The target was coenzyme PQQ synthesis protein D (PqqD) from Pseudonocardiaceae.

Target sequence: MSTEQATRIAVGPIRAVNENEYVATVDGGEHRVLLPHWLLAKLVAREYCQDELDGPRAVEAAVRALVEVHPGRPLPDVIEVDRLVRAEHDYLDHLASRLCRH

Starting binder sequence: SLHRSRVRVRVLRGKVEETIREVQEAVRKRLGLPVEARVLGETEDYVTLLFEVASNSPRPKRVYYILYALVYEVVLGV

The predicted pose of the binder on its target:
């Protein structure tokens, strides 16, 4: 159920505000996504995905992973990915799994 | 084709030599490549370093991200 919901949400368009911050449209609502560039680089360096990864693809994965771990909860206005990785049980596993999908 | 990947970071003035050594070691272990380090600027407390790697990799964005991750792991401990 949570994976199915995470796959069904409409994510996009996504635009970069700067190298550490994005604005993502999710089911018609705008959300700020704080994805520090060092974290994006760390995800690439740890080989969670062999294909080339960019900010927008990582943001989409981060949003879908959040829906997966918190099904049925409204998405926050500001999504702090580094905090989720540190603080939420299994969030990194869900994020990594989605980064390897193409 | 030859690509150059560059990462900038500010470090505490007292940490410059240690940071350079650790980054060079980490990149050599991970990529087998030498890293050039240059000072771009200094303030009273901080030094801005530029790390550069030349690579023939067919995936230059991946080399950049690996360099970035290693630099920031050394500097931030993350």
């Amino acid at each position: 159920m949570s994976t199915e919901q995470a796959t069904r949400i409409a994510v996009g368009p996504i635009r970069a505000v700067n190298e550490n911050e994005y604005v993502a449209t999710v089911d018609g609502g705008e959300h700020r996504v704080l994805l520090p560039h060092w974290l994006l680089a760390k995800l690439v360096a740890r080989e969670y995905c062999q294909d080339e990864l960019d900010g927008p693809r990582a943001v989409e994965a981060a949003v879908r992973a959040l829906v997966e771990v918190h099904p049925g909860r409204p998405l926050p206005d500001v999504i702090e990915v580094d905090r989720l990785v540190r603080a939420e049980h299994d969030y990194l596993d869900h994020l990594a799994s989605r980064l390897c999908r193409h | 084709s030859l690509h150059r990947s560059r990462v900038r970071v500010r470090v505490l003035r007292g940490k410059v030599e240690e940071t350079i050594r650790e980054v060079q070691e980490a990149v050599r272990k991970r990529l087998g490549l030498p890293v050039e380090a240059r000072v771009l600027g200094e303030t009273e407390d901080y030094v801005t370093l530029l790390f550069e790697v030349a690579s023939n990799s067919p995936r230059p964005k991946r080399v950049y991200y690996i360099l970035y991750a290693l630099v920031y792991e050394v500097v931030l401990g993350v």

All structures were computed rather than measured, so every effect on binding is a prediction.

## Step 1: positions 61 and 76

The binder received the replacements Lys61His and Leu76Phe, both in its second helix. Lys61 had packed against target Glu52, and Leu76 had grazed target Trp38. With these replacements, the binder was predicted to bind better, and it became the parent. His61 only brushed Glu52 and Phe76 made no lasting target contact, so the contacts did not explain the gain.

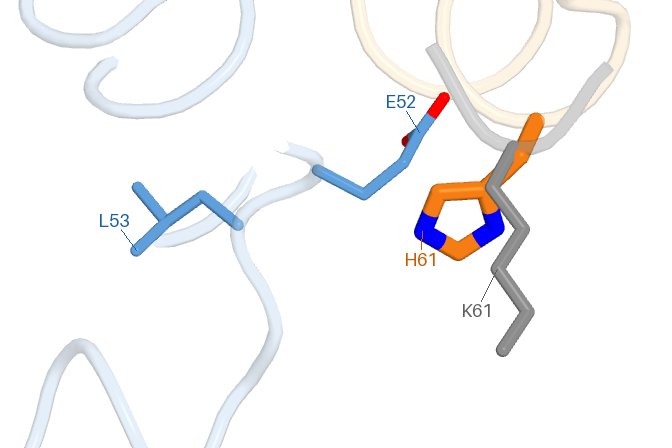
Lys61His beside target Glu52 and Leu53, with the old side chain in gray, the new one in orange and target residues in blue. Throughout, dashed lines are the polar contacts of just the one model drawn; the text follows the consensus of the predictions, so the two can differ.

## Step 2: positions 30, 64 and 68

Arg30Gln, Tyr64Asn and Tyr68Ile were made together. Arg30, in the binder's first helix, had hydrogen-bonded to the backbone of target Ala45. In the second helix, Tyr64 had hydrogen-bonded to target His37, and Tyr68 had rested on target His37, Trp38 and Ala41. The predicted verdict was a large loss, and the parent was kept. Gln30 and Asn64 made no stable contacts, and Ile68 lost Trp38. The shorter side chains probably could not reach their former partners.

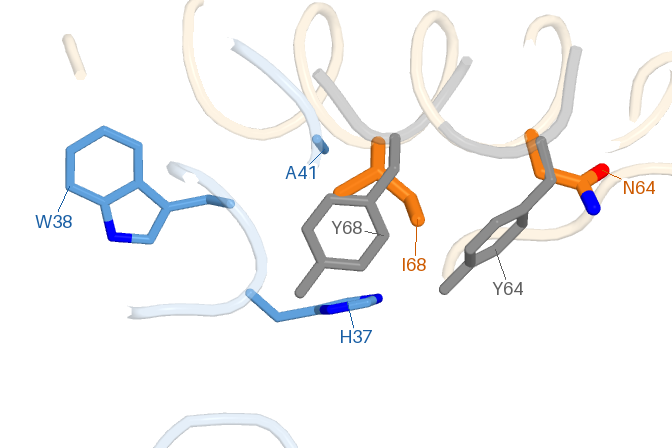
Tyr68Ile and Tyr64Asn with target His37, Trp38 and Ala41.

## Step 3: positions 62, 69 and 72

Arg62Ser, Ala69Gly and Tyr72His all lay in the second helix. Arg62 had packed against target Glu47 and formed a salt bridge with it, Ala69 had sat against target Ala41 and Lys42, and Tyr72 had contacted target Trp38. The binder with these replacements fell far below the parent in predicted binding and was discarded. It could not be placed reliably on the target. Losing a charge pair, shrinking an aromatic ring and introducing helix-weakening glycine could each have contributed.

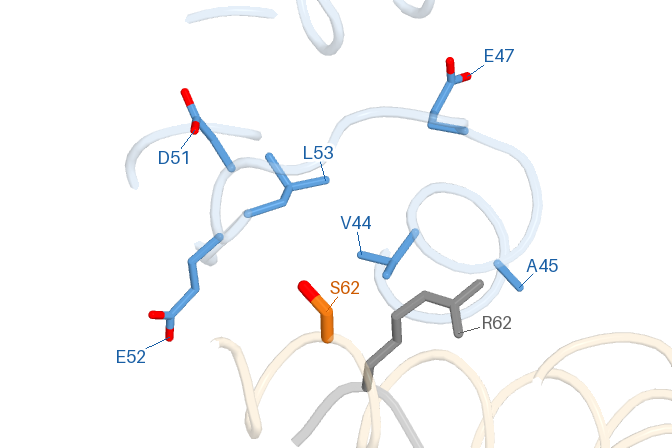
Arg62Ser with target Val44, Ala45, Glu47 and nearby residues.

## Step 4: positions 62 and 65

Arg62Gln was combined with Tyr65Gln. Arg62 had paired with target Glu47, while Tyr65 had covered target His37, Leu40, Ala41 and Val44. Once these replacements were made, predicted binding was far worse, and the parent stayed. The model gave no dependable binding position. Glutamine cannot form a salt bridge at 62, and at 65 it was probably a poor substitute for a ring on a largely nonpolar patch.

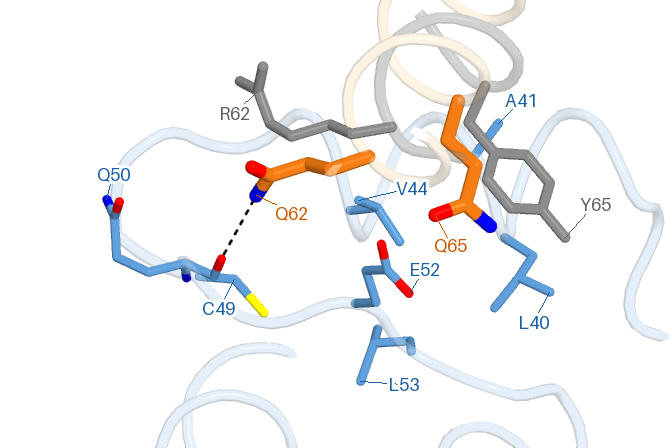
Tyr65Gln and Arg62Gln with target Leu40, Ala41, Val44 and nearby residues.

## Step 5: positions 64 and 66

The replacements were Tyr64Gln and Ile66Val. Tyr64 had supplied a hydrogen bond to target His37, and Ile66 had leaned on target Ala45. The computed result was a large loss, so neither was retained. Val66 still met Ala45, but Gln64 had no persistent partner. The missing hydrogen bond was the likelier cause, although the replacements were not tested singly.

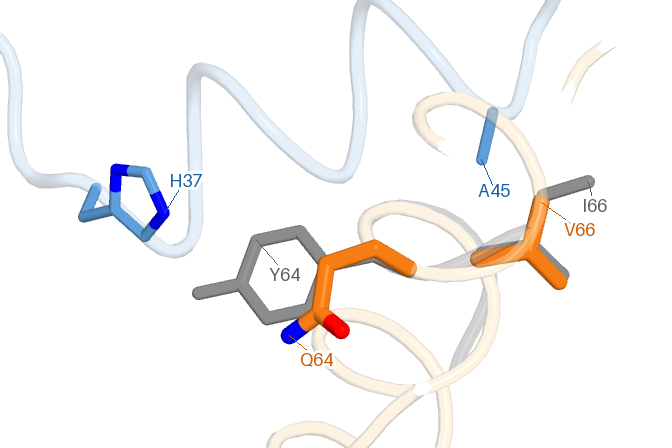
Ile66Val and Tyr64Gln with target His37 and Ala45.

## Step 6: positions 59 and 68

Arg59Gln was paired with Tyr68Met. Arg59, in a binder loop, had only skimmed target Glu47 and Gln50, whereas Tyr68 had packed against target His37, Trp38 and Ala41. The binder carrying both was predicted to underperform the parent by a wide margin and was dropped. Its placement on the target was uncertain. Flexible methionine may have lacked the flat face needed beside the two target rings, and the loss of positive charge near Glu47 may also have mattered.

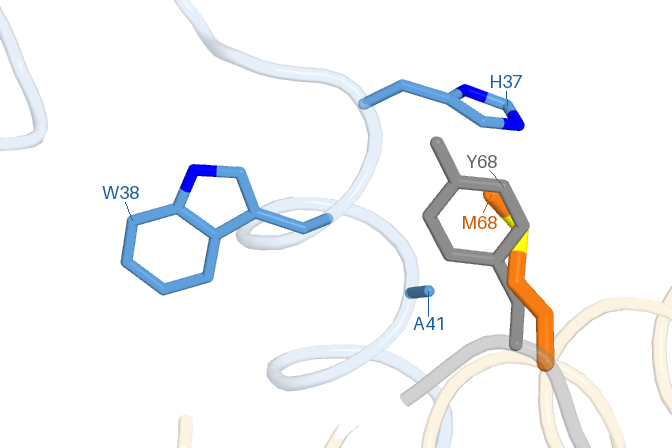
Tyr68Met with target His37, Trp38 and Ala41.

## Step 7: positions 66 and 67

Ile66Val and Leu67Ala shortened two neighbors in the second helix. Ile66 had touched target Ala45, and Leu67 had made no sustained target contact. With both replacements, the binder was expected to bind better, and it became the parent. Val66 kept its contact, Ala67 stayed clear of the target, and binder His61 now packed against target Glu52. The smaller side chains may have let the helix settle differently. This tolerance of Val66 also pointed to Tyr64Gln as the main liability in step 5.

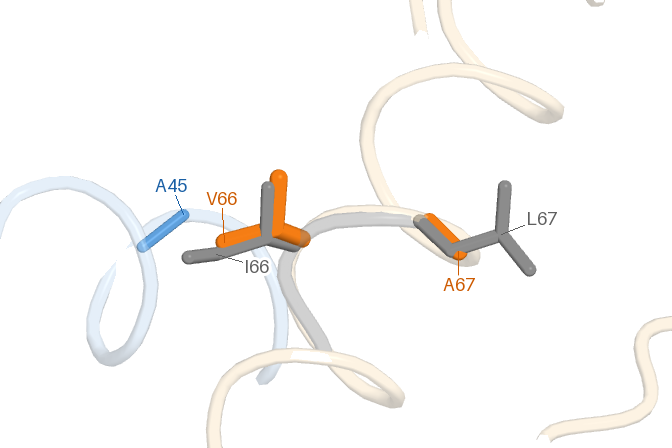
Ile66Val and Leu67Ala with target Ala45.

## Step 8: positions 62 and 78

Arg62His was made with Val78Tyr. Arg62 had formed the salt bridge to target Glu47, and Val78, the binder's terminal residue, had lain against target Trp38. The verdict was a predicted loss, and the parent was retained. Both new residues packed against the same partners, but His62, shorter and mostly uncharged, formed no salt bridge. Binder Arg30 paired with Glu47 instead, while His61 lost its packing on target Glu52 and Ala69 lost target Lys42. The substitute bridge apparently did not offset these losses.

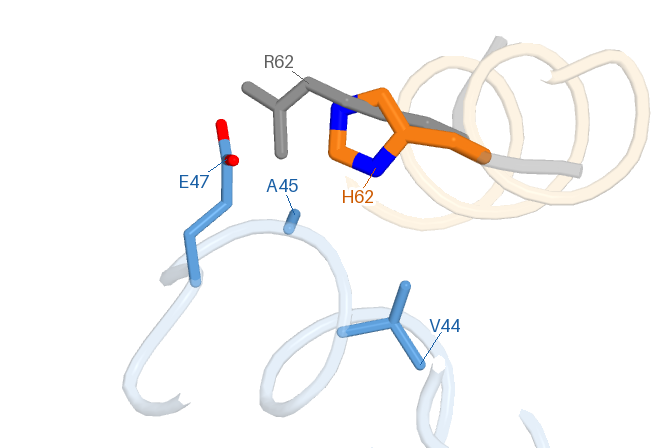
Arg62His with target Val44, Ala45 and Glu47.

## Step 9: positions 62 and 64

The binder received Arg62Glu and Tyr64Arg, at the residues that had bonded to target Glu47 and His37, respectively. This variant trailed the parent badly in predicted binding and was set aside. No reliable bound arrangement emerged. Glu62 would probably repel Glu47, and arginine may have been unable to reproduce the tyrosine's hydrogen-bond geometry.

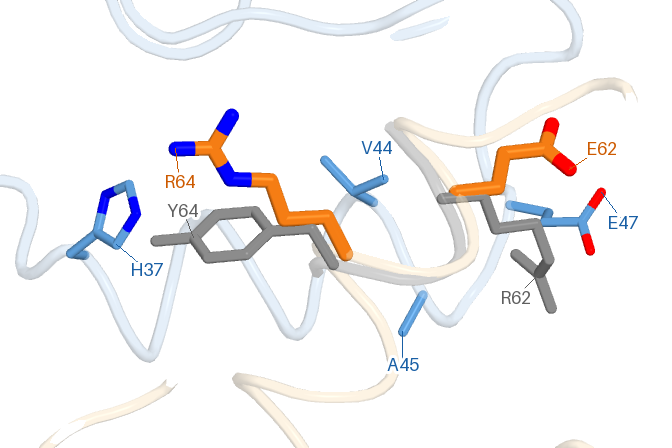
Tyr64Arg and Arg62Glu, overlaid on the parent's pose, with target His37, Val44, Ala45 and Glu47.

## Step 10: positions 62 and 78

Arg62Tyr was combined with Val78Ala. Arg62 had been paired with target Glu47, and Val78 had packed against target Trp38. When these replacements were made, modeled binding was much worse, and the parent stood. Tyr62 packed against Glu47 and hydrogen-bonded to it, while Ala78 left Trp38 and merely grazed target Lys42. Binder Arg30 gained a salt bridge to Glu47, but Arg59 lost the one it had in this parent, and His61 lost its packing on target Glu52. A neutral hydrogen bond seemed a poor exchange for the charge pair, although the lost Trp38 contact could also have contributed.

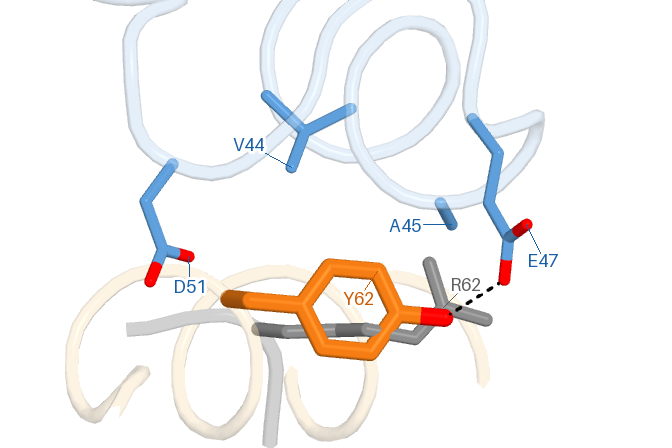
Arg62Tyr with target Val44, Ala45, Glu47 and Asp51.

## Step 11: positions 19, 63 and 65

The replacements were Thr19His, in the first helix, and Val63Thr and Tyr65Phe, in the second. Thr19 and Val63 had no regular target contacts, while Tyr65 had covered target His37, Leu40, Ala41 and Val44. The computed verdict was a gain, and the variant became the parent. Phe65 kept the same partners, and His19 and Thr63 remained off the interface. Removing a hydroxyl may have suited this mostly nonpolar patch, but no variant isolated that effect.

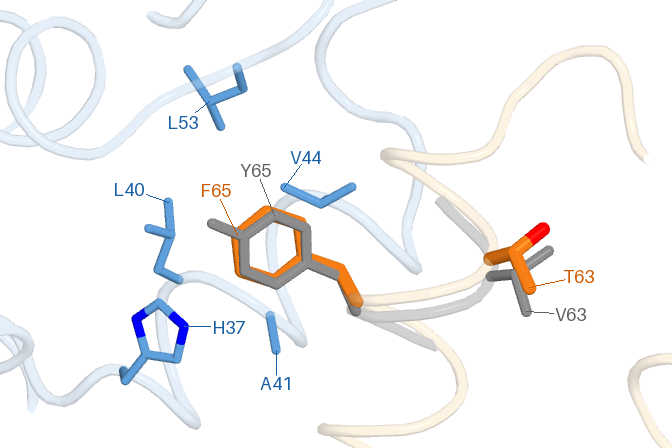
Tyr65Phe and Val63Thr with target His37, Leu40, Ala41, Val44 and Leu53.

## Step 12: positions 30, 65 and 66

Arg30Met, Phe65Leu and Val66Tyr were introduced together. Arg30 had bonded to the backbone of target Ala45, Val66 had packed against that residue, and Phe65 had spanned the target patch from His37 to Val44. The binder with these replacements was predicted to fall well short of the parent and was rejected. Met30 made no lasting contact, Leu65 reached only Ala41 and Val44, and Tyr66 stayed on Ala45. Binder Arg62 stopped packing against target Glu47, and His61 lost two interactions present in this parent: packing on target Val44 and a hydrogen bond to the backbone of target Leu53. A smaller residue at 65 beside a bulkier one at 66 may have shifted the helix.

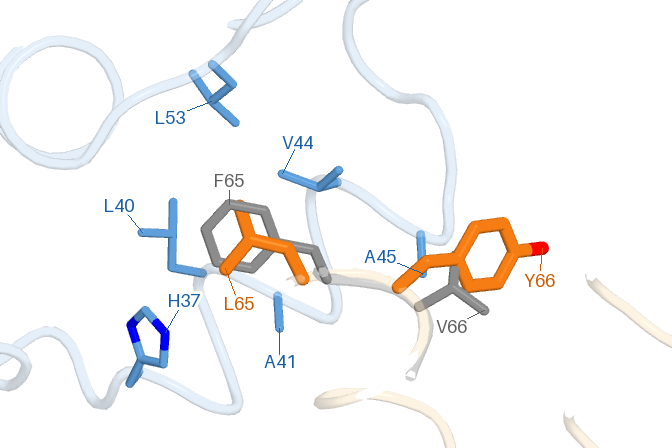
Phe65Leu and Val66Tyr with target His37, Leu40, Ala41, Val44, Ala45 and Leu53.

## Step 13: positions 65 and 69

Phe65Val was paired with Ala69Lys. Phe65 had covered the nonpolar patch, and Ala69 had fitted against target Ala41 and Lys42. With this pair, the binder was predicted to bind far worse, leaving the parent in place. The complex could not be modeled with confidence. Valine was probably too small for the patch, while lysine would bring bulk to a close contact and a like charge to Lys42.

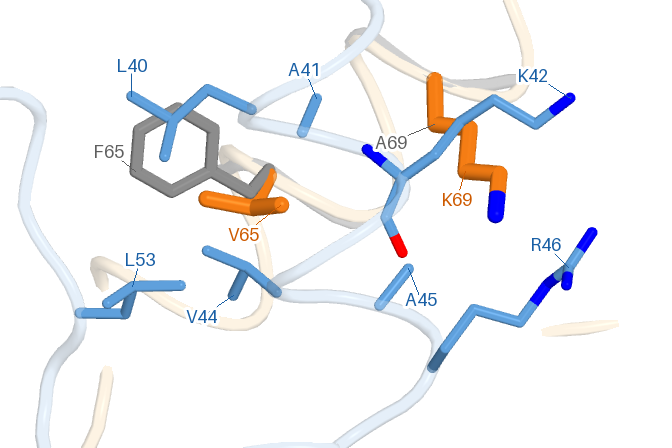
Phe65Val and Ala69Lys, overlaid on the parent's pose, with target Leu40, Ala41, Lys42, Val44 and nearby residues.

## Step 14: positions 65, 68 and 78

The binder received Phe65Tyr, Tyr68Trp and Val78Ala. Phe65 and Tyr68 had shared target His37 and Ala41, and Tyr68 and Val78 had both touched target Trp38. The predicted outcome was a large loss, and none was carried forward. No trustworthy binding position was found. Earlier parents had accommodated Tyr65, so crowding by Trp68 or reduced packing by Ala78 seemed more likely explanations.

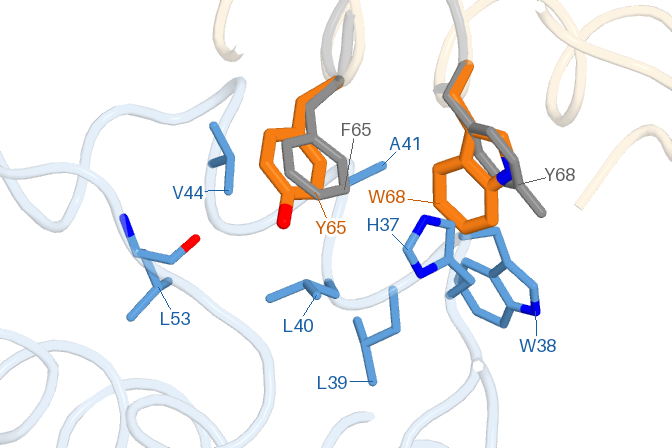
Phe65Tyr and Tyr68Trp, overlaid on the parent's pose, with target His37, Trp38, Leu40, Ala41 and nearby residues.

## Step 15: positions 64, 65 and 72

Tyr64Lys, Phe65Trp and Tyr72Phe altered three aromatic residues. Tyr64 had hydrogen-bonded to target His37, Phe65 had occupied the nonpolar patch, and Tyr72 had rested on target Trp38. The resulting binder lagged far behind the parent in predicted binding and was discarded. Its position on the target remained unresolved. Lysine may have failed to bond to His37 and tryptophan may have overfilled the patch, while the effect of losing the hydroxyl at 72 could not be separated.

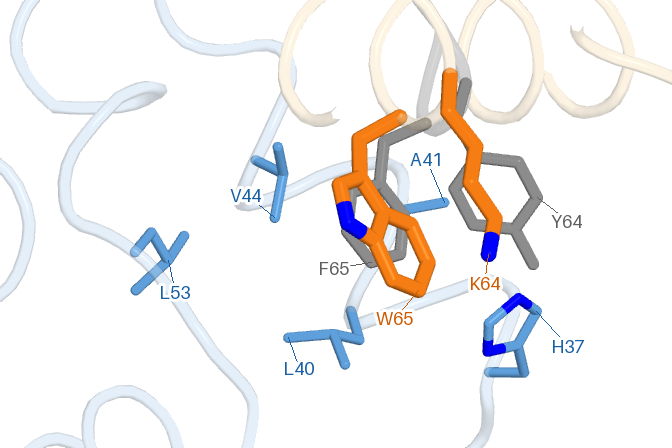
Phe65Trp and Tyr64Lys with target His37, Leu40, Ala41, Val44 and Leu53.

## Step 16: positions 61 and 68

His61Lys was combined with Tyr68Glu. His61 had packed against target Val44, Glu52 and Leu53 and hydrogen-bonded to the Leu53 backbone, while Tyr68 had contacted target His37, Trp38 and Ala41. After these replacements, the binder was expected to bind much worse, and the parent was kept. The model offered no convincing placement. Because the starting binder had been placed with Lys61, the stronger suspect was Glu68, which exchanged an aromatic face for a charge.

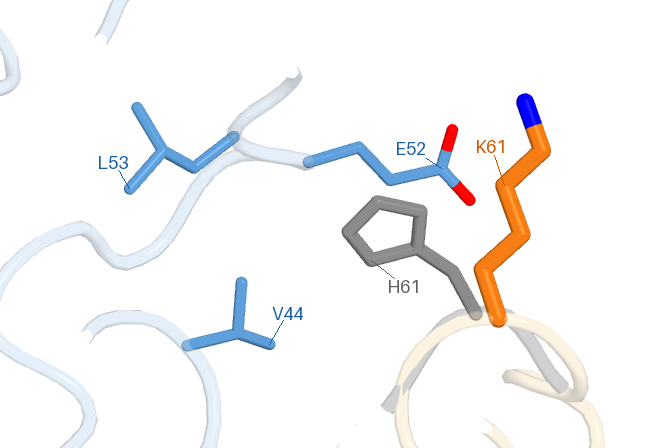
His61Lys, overlaid on the parent's pose, with target Val44, Glu52 and Leu53.

## Step 17: positions 30, 61 and 66

The replacements were Arg30Glu, His61Lys and Val66Ile. Arg30 and Val66 had both engaged target Ala45, and His61 had sat against target Val44, Glu52 and Leu53. The verdict was a predicted loss, and the parent remained. Ile66 preserved the packing on Ala45, but Glu30 and Lys61 had no stable target contacts. The loss of both hydrogen bonds to the target backbone, along with the histidine's packing, probably contributed.

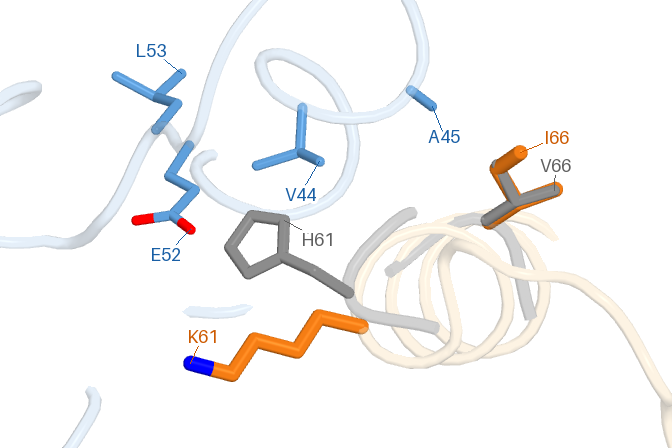
His61Lys and Val66Ile with target Val44, Ala45, Glu52 and Leu53.

## Final design and interface preferences

The best design came from step 11. It carried Thr19His, Lys61His, Val63Thr, Tyr65Phe, Ile66Val, Leu67Ala and Leu76Phe, had a confidently modeled interface, and was predicted to bind far better than the starting binder.

Final binder sequence: SLHRSRVRVRVLRGKVEEHIREVQEAVRKRLGLPVEARVLGETEDYVTLLFEVASNSPRPHRTYFVAYALVYEVVFGV

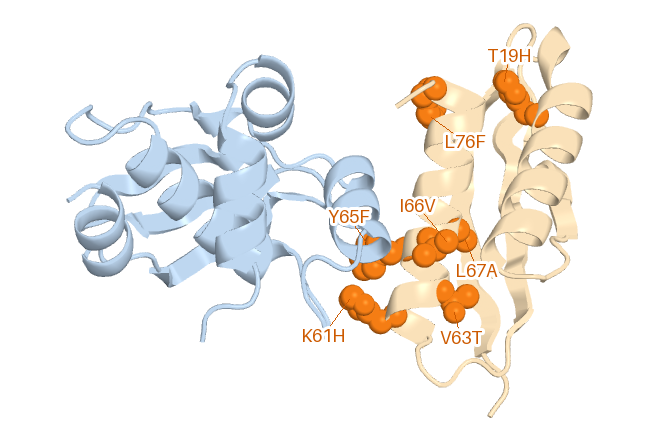
The final complex, with the target in pale blue, the binder in pale orange and side chains differing from the start as orange spheres.

Because replacements were always made in groups, the preferences at individual positions were inferred. The predictions favored a binder helix laid against target residues 37 to 45, with phenylalanine, or possibly tyrosine, at binder position 65 covering target His37, Leu40, Ala41 and Val44. They favored Tyr64 for its hydrogen bond to target His37, and Tyr68, Tyr72 and Val78 around target Trp38. Compact side chains suited the close contacts: valine or isoleucine at 66 against target Ala45, and alanine at 69 against target Ala41 and Lys42.

At the polar edge, the predictions favored binder Arg62 and Arg59 paired with target Glu47, Arg30 bonded to the backbone of target Ala45, and His61 against target Val44, Glu52 and Leu53. They disfavored variants that removed or reversed the charge at 30 or 62, replaced Tyr64 or Tyr68, put a nonaromatic residue or tryptophan at 65, introduced bulk at 66, exchanged Ala69 for glycine or lysine, or shortened Val78 to alanine.